Substitutions in a minibinder against a metallo-beta-lactamase domain protein

The target is a metallo-beta-lactamase domain-containing protein from Bacillales.

Target sequence: MRDGTENTFCAEMIKKEFGEQRNLTLIPPDITFKKQLELDLGEISCTIEHVGGDHARDSSVIFVREEKVLFLGDCLYPNLYNQYTVNATLLLLDQLQKYDADTYVLSHEEPLSKSEFHVYVNLLRSLCHLTWKTNGNRDRITTRLANQMGGELGPIEQMAIDCFVNGIQSSG

Starting binder: GYDATIVLVRHESSPDRVFVIILLRYKGKDGKRRRLLAVQEALYEDVKNFSPEDLIKFVLKKNGYDYEDFN

The predicted pose of the binder on its target:
């Protein structure tokens, strides 16, 4: 790695490979955080934040300020019982929308642009509102969302409706 | 070749999972200096004994990059 470091393998190999150098920096020990952590990586800084949502208790996002990238991981997915809950979703969306990002990176899908992310956020916020107003009545949510969108709902909208209907059954 | 910074970060409530953050600085095929930041979540037990190079390969592969493009 570097002179005087614990990572002898990397330091020696890097020097020889460049004829010049290749520097590998490992920060060992691993870092833990509770709510938020700021990392300064030199030219790039990262904000790591623990977020809510229904997917997992430990969901976290990583914002890279200089690149305007927000790494979302799986935080926008439902839990393993295919549930979204209104309060957890609203809290999560408020946390995510604080970041001035241009690109939103998902774990298993193509990145979203800012406009694509806002479209998805607006869908989720509409479903929170409709779920609350209709007390989770699937037919009324479906009809009202279709009217708002001016047409038939696709699979993404239908799956999200199902998750919110499932979640209203969960009082907890 | 490349220069790399690697950071492992865990939430205190989930000691079994880790974010592997890499920042690569490299020279592109066009001769320009470029950088790549990538993040990959993993089980800590799966990655805790990876060498720095193996961590880079792991994150790059998971994000759809070919390690040899940077080497």

Every structure and binding outcome described here comes from computation, with no experiment behind it.

The first mutant carries G1->V, R35->E, L37->K and P52->D. On the binder's third strand, R35 forms salt bridges with target E43 and E67, and L37 rests against target V64 and F71; G1 and P52 only graze the target. The calculation strongly disfavors this set, so the starting design remains the current lead. No reliable pose emerges. An acid facing acids and a charge on a hydrophobic patch are both plausible causes.

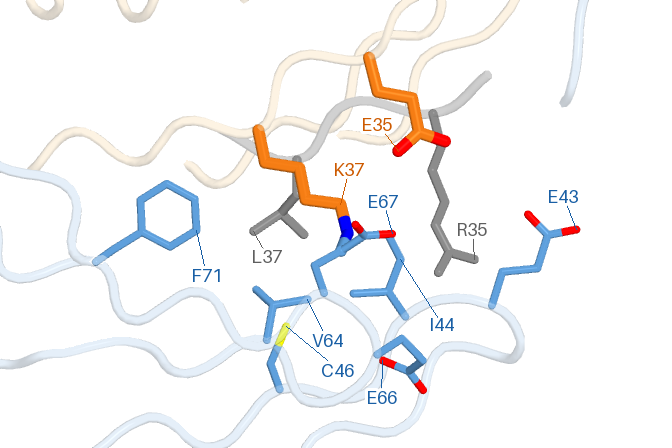
L37->K and R35->E near target E43, V64, E67 and F71, with old side chains gray, new ones orange and target residues blue. Throughout, dashed lines are the polar contacts of just the one model drawn; the text counts only contacts that most of the models share.

Next come L8->M and H11->N. Binder L8 brushes target I31, while H11, in the loop after the first strand, contacts target F33, K34 and H50. The pair is predicted to be neutral and is not kept. M8 reaches target P29, but N11 retains only target F33, so gain and loss may cancel.

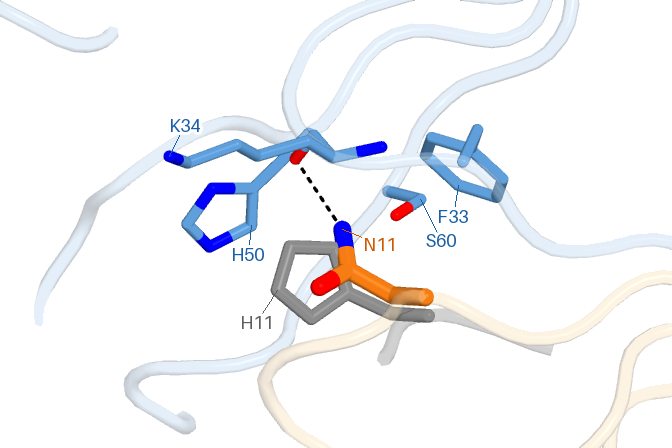
H11->N beside target F33, K34, H50 and S60.

Y2->Q and L55->A replace a tyrosine lying against target R22 and L24 and a helix residue that skims target L26. By the model, this mutant is about as likely to bind as the current lead, which stays. The pose shifts and both positions lose their old contacts, suggesting that neither is indispensable.

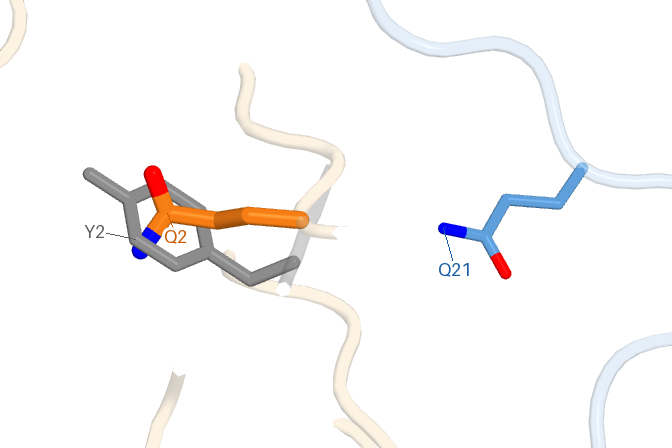
Y2->Q near target Q21, with the old binder laid onto the new pose.

Another mutant combines I6->L, L8->I, E12->A and L23->F. I6 makes backbone hydrogen bonds with target T25 and I27, while L8, E12 and L23 meet target I31, F33 and I44, respectively. The combination is expected to hurt. In a shifted pose, I8 bonds to the backbone of target I31 and F23 adds target L41, but position 6 loses its backbone bonds. Disturbed strand pairing may outweigh the gains.

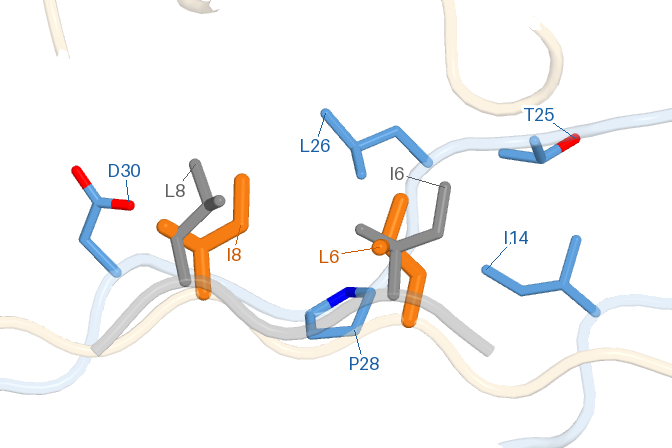
I6->L and L8->I along target T25, L26, P28 and D30.

V9->Q and H11->I alter a valine nestled among target F33, L37 and I48 and the histidine bonded to the backbone of target K34. They are predicted to be strongly deleterious. The binder can no longer be placed with confidence. Burying a polar amide among hydrophobic side chains is usually costly, although losing the histidine could also contribute.

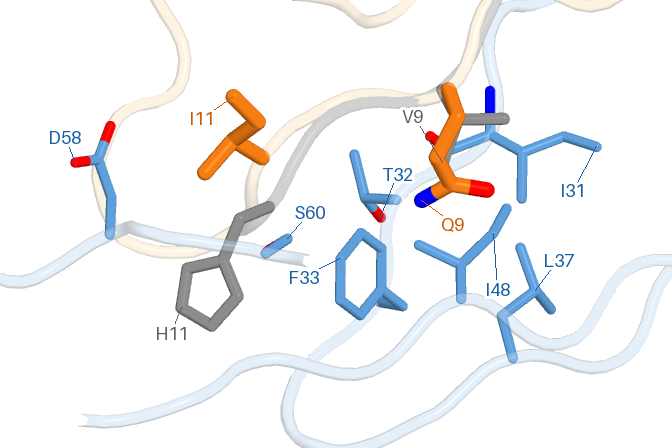
V9->Q and H11->I near target F33, L37 and I48, with the mutant laid onto the earlier pose.

In R17->H with S51->I, the arginine lightly touches target D58 and the serine has no lasting contact. The calculation is indifferent, and the current lead stands. H17 still only grazes target D58 and I51 finds no partner, as might be expected of peripheral positions.

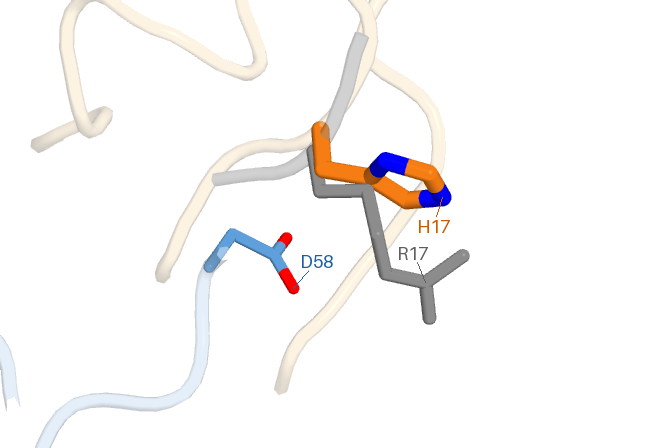
R17->H beside target D58.

R10->A and L55->Y follow. R10 forms a salt bridge with target D30 and backbone bonds with target I31 and F33; L55 skims target L26. The predicted effect is neutral, so neither is retained. Although the pose shifts, A10 keeps the backbone bonds and Y55 settles against target L26. Either the salt bridge matters little or the new packing compensates.

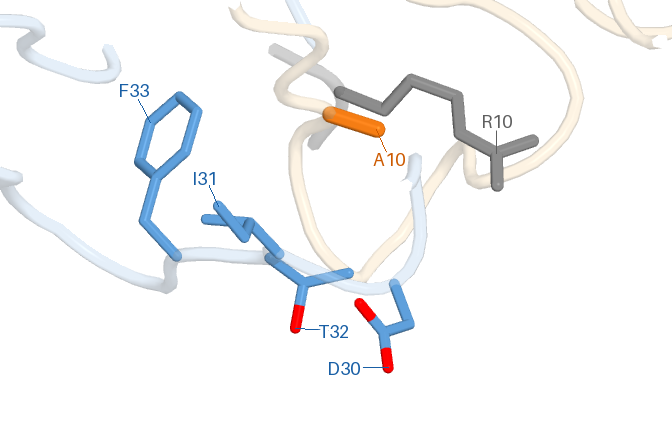
R10->A near target D30, I31, T32 and F33.

E12->F and R25->Q replace a glutamate lying over target F33 and K34 and an arginine bonded to the backbone of target L41. This is expected neither to help nor to hurt, and is set aside. F12 preserves the glutamate's contacts, Q25 disengages, and I6 loses its strand pairing. New contacts with target M13 and F18 may offset those losses.

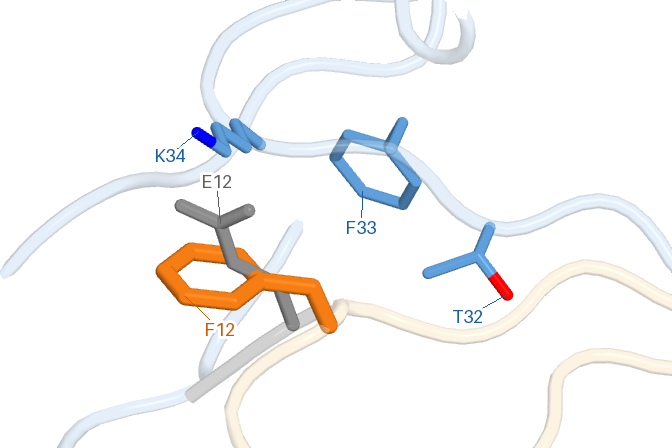
E12->F against target T32, F33 and K34.

The next mutant pairs D3->N with H11->Y. D3 hydrogen-bonds to the backbone of target N23, and H11 sits against target F33, K34 and H50. The model finds it less likely to bind. Y11 gains a hydrogen bond to target H50 and contact with target D58, but N3 leaves target N23 and I6 loses its bond to target T25. A better-connected loop apparently cannot make up for a loosened first strand.

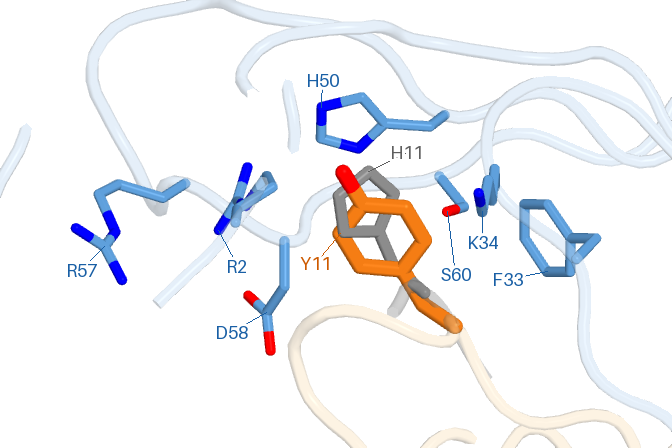
H11->Y among target F33, K34, H50 and D58.

Y2->I, A4->S, R10->L and R25->Y arrive together. Y2 contacts target R22 and L24, A4 pairs with the backbone of target N23 and T25, and the arginines engage target D30 and L41. The calculation disfavors the set. L10 and Y25 find new partners, but the pose shifts, S4 bonds to target K16 instead, and I6 comes unpaired. Displacement of the first strand is a possible cause.

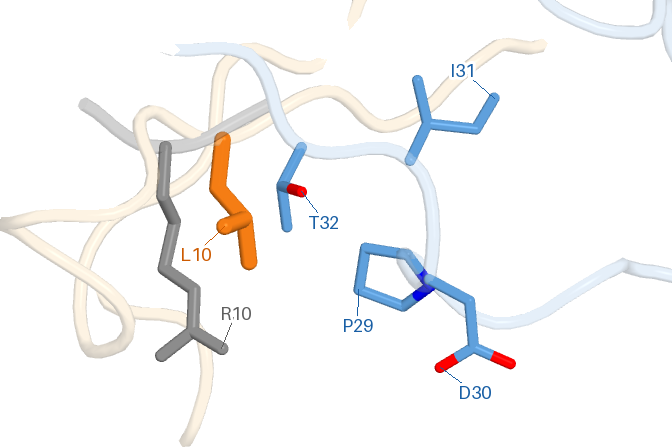
R10->L near target P29, D30, I31 and T32.

Y2->L, D3->S, H11->P and N71->S change three residues gathered around target R22 to L24, plus the histidine at target K34. The result is predicted to be deleterious. The binder's N-terminus moves toward target K16 to F18, S71 loses contact, and P11 keeps only target F33. Proline also restricts the backbone, so the cost could arise in the loop or at the termini.

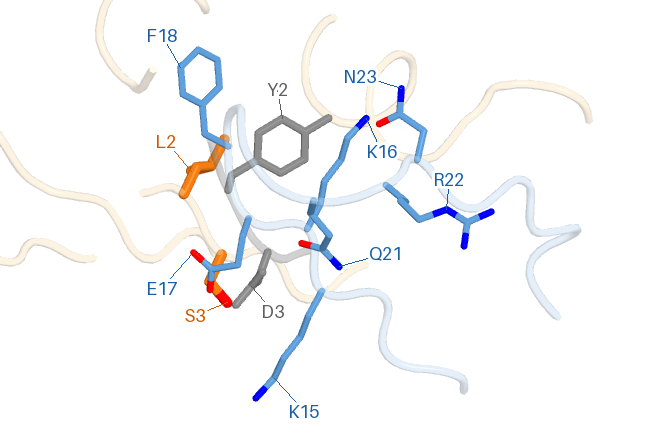
Y2->L and D3->S near target K16, F18, R22 and N23.

Y2->D and L37->Y replace the binder's contacts with target R22 and L24 and with target V64 and F71, respectively. They are expected to hurt. No dependable pose is available to explain why. Tyrosine may be too large or polar for the hydrophobic patch, but its effect cannot be separated from the aspartate's.

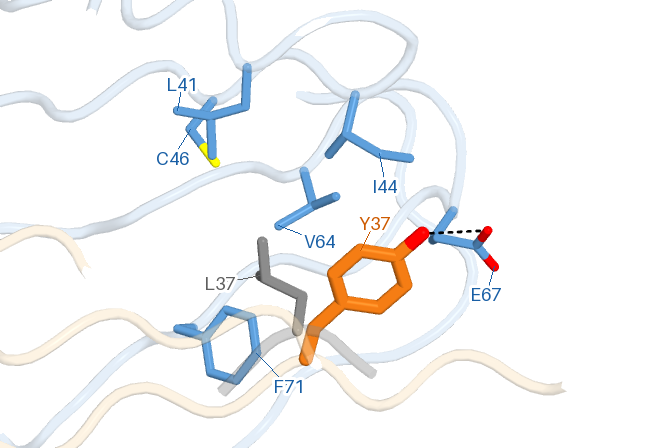
L37->Y near target I44, V64, E67 and F71.

A further mutant carries S13->L, F19->Y, E41->N and L43->P. F19 rests on target S60 and I62, E41 sits near the like-charged target D58, and S13 and L43 have no steady contacts. This set is predicted to be beneficial, and all four substitutions enter the current lead. Y19 hydrogen-bonds to the backbone of target S60, L13 meets target R57, and N41 removes an acid from beside target D58. P43 makes no steady contact. Added packing, a hydroxyl with a partner and reduced repulsion could each contribute, but none is tested alone.

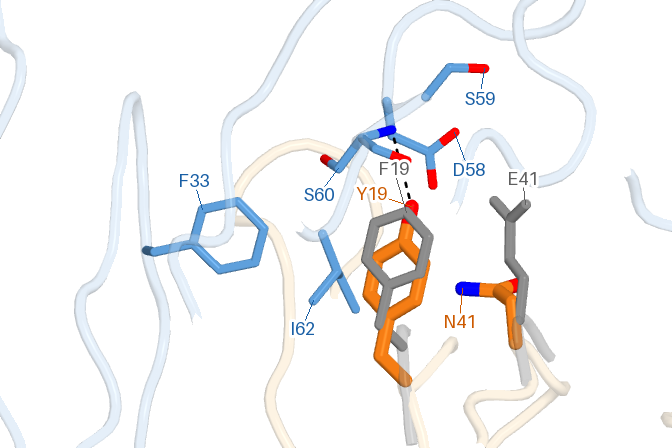
F19->Y and E41->N near target F33, D58, S60 and I62.

On this background come H11->N and L37->V. H11 now touches target F33, K34, H50 and D58, and binder L37 touches target C46, V64 and F71. The calculation favors the pair, making this mutant the current lead. N11 hydrogen-bonds to target S60, V37 fits against target I44 and V64, and L13 gains target H50. Smaller side chains may let their neighbors settle closer. H11->N was earlier part of a neutral mutant, so the gain may depend on the new surroundings or come from V37.

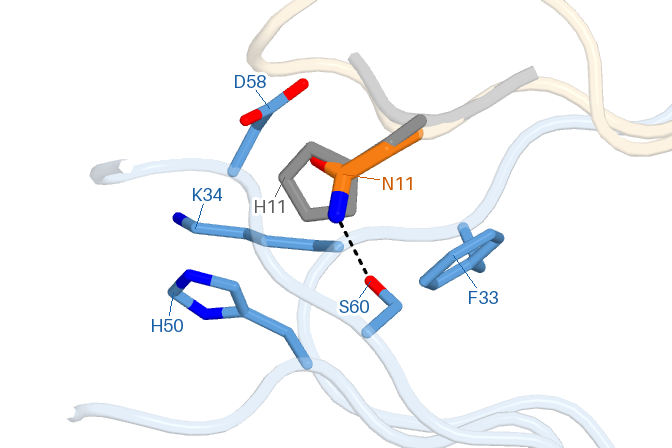
H11->N among target F33, H50, D58 and S60.

Y2->F, R10->E, N11->Y and L13->Y are tried next. Y2 contacts target R22 and L24, R10 now contacts target P29 and T32, N11 bonds to target S60, and L13 lies against target H50, R57 and D58. Binding becomes less likely, by the model. F2 keeps its contacts, but E10 loses target P29, Y11 trades target S60 for H50 and its neighbors, and Y13 only grazes target K34. Two large rings may crowd this loop.

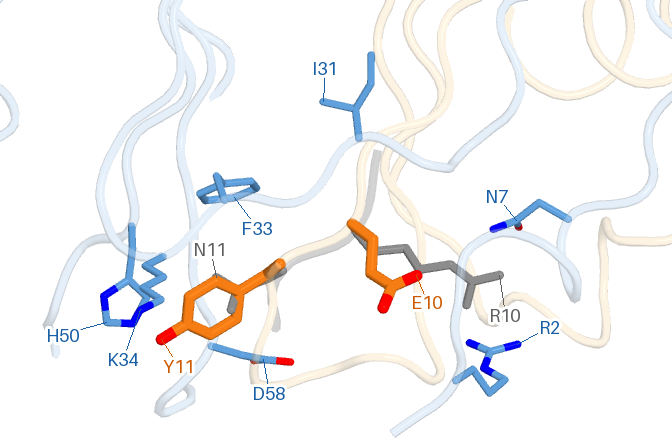
N11->Y and R10->E near target I31, F33, H50 and D58.

E12->A, L13->Y, S14->D and I21->K alter three loop residues that together hold target F33, K34, H50, R57 and D58, plus an isoleucine against target I48. The prediction is strongly deleterious. The binder adopts a different pose, with Y13 at target H55 and L80, K21 at target F71, and D14 disengaged. Repulsion from target D58 and a charge on the hydrophobic face probably work against the original arrangement.

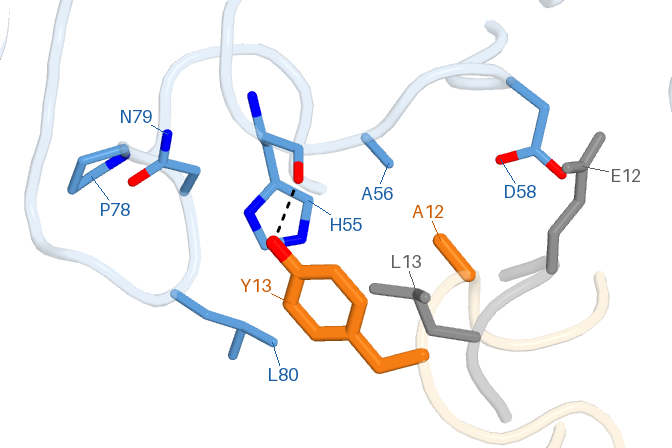
L13->Y and E12->A near target H55, A56, D58 and L80, with the old binder laid onto the new pose.

Y2->G and I6->F replace the tyrosine on target R22 and L24 and the isoleucine paired with target T25 and I27. These are expected to hurt. F6 still touches target L26, but the pose shifts and positions 3, 6 and 8 lose hydrogen bonds to the target backbone. A flexible glycine and a bulky ring may together unsettle the strand.

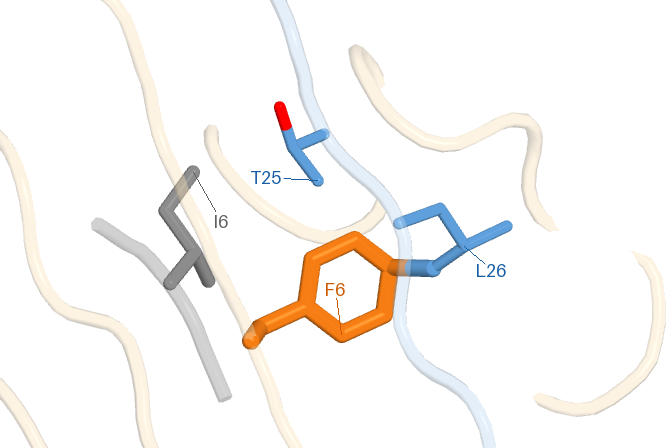
I6->F beside target T25 and L26.

R17->Q and L55->R change residues that only brush target D58 and L26, respectively. The calculation disfavors this mutant. Both new side chains remain marginal, so their own contacts do not explain the result. The cost may be indirect, since L8 loses its backbone bond to target I27 and N11 its bond to target S60.

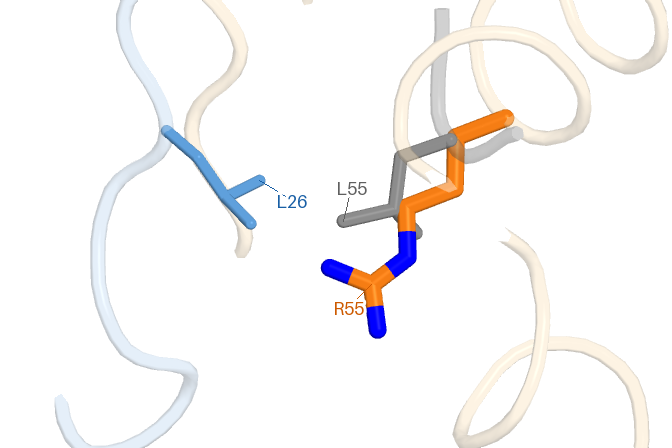
L55->R beside target L26.

The best design overall carries H11->N, S13->L, F19->Y, L37->V, E41->N and L43->P. The calculation favors it far above the starting binder and models its interface with confidence.

Final binder: GYDATIVLVRNELSPDRVYVIILLRYKGKDGKRRRLVAVQNAPYEDVKNFSPEDLIKFVLKKNGYDYEDFN

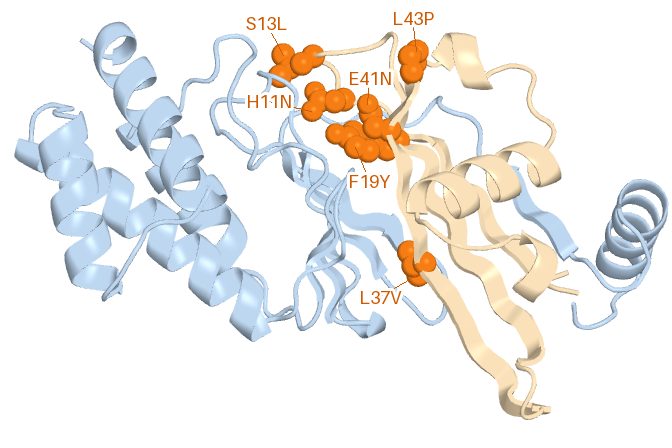
The final complex, with the target pale blue, the binder pale orange and the substituted side chains as orange spheres.

The predictions favor a binder whose first strand pairs with the target backbone, through A4, I6 and L8 against target N23, T25 and I27, continuing through R10 and E12 against target I31 and F33. Side chains at positions 10 and 12 can vary, whereas every mutant that changes D3, A4 or I6 is disfavored, always alongside other substitutions. They also favor aliphatic side chains at binder positions 9, 21, 23, 37 and 39, covering target I44, I48, I62, V64 and F71, with a positive R35 beside target E43 and E67.

Around target D58 and S60, the preferred combination is a small polar N11, a hydrophobic L13, hydrogen-bonding S14 and Y19, and an uncharged residue at 41. The predictions argue against charged or polar groups on the hydrophobic face, acids facing target E43, E67 or D58, and tyrosines at binder positions 11 and 13.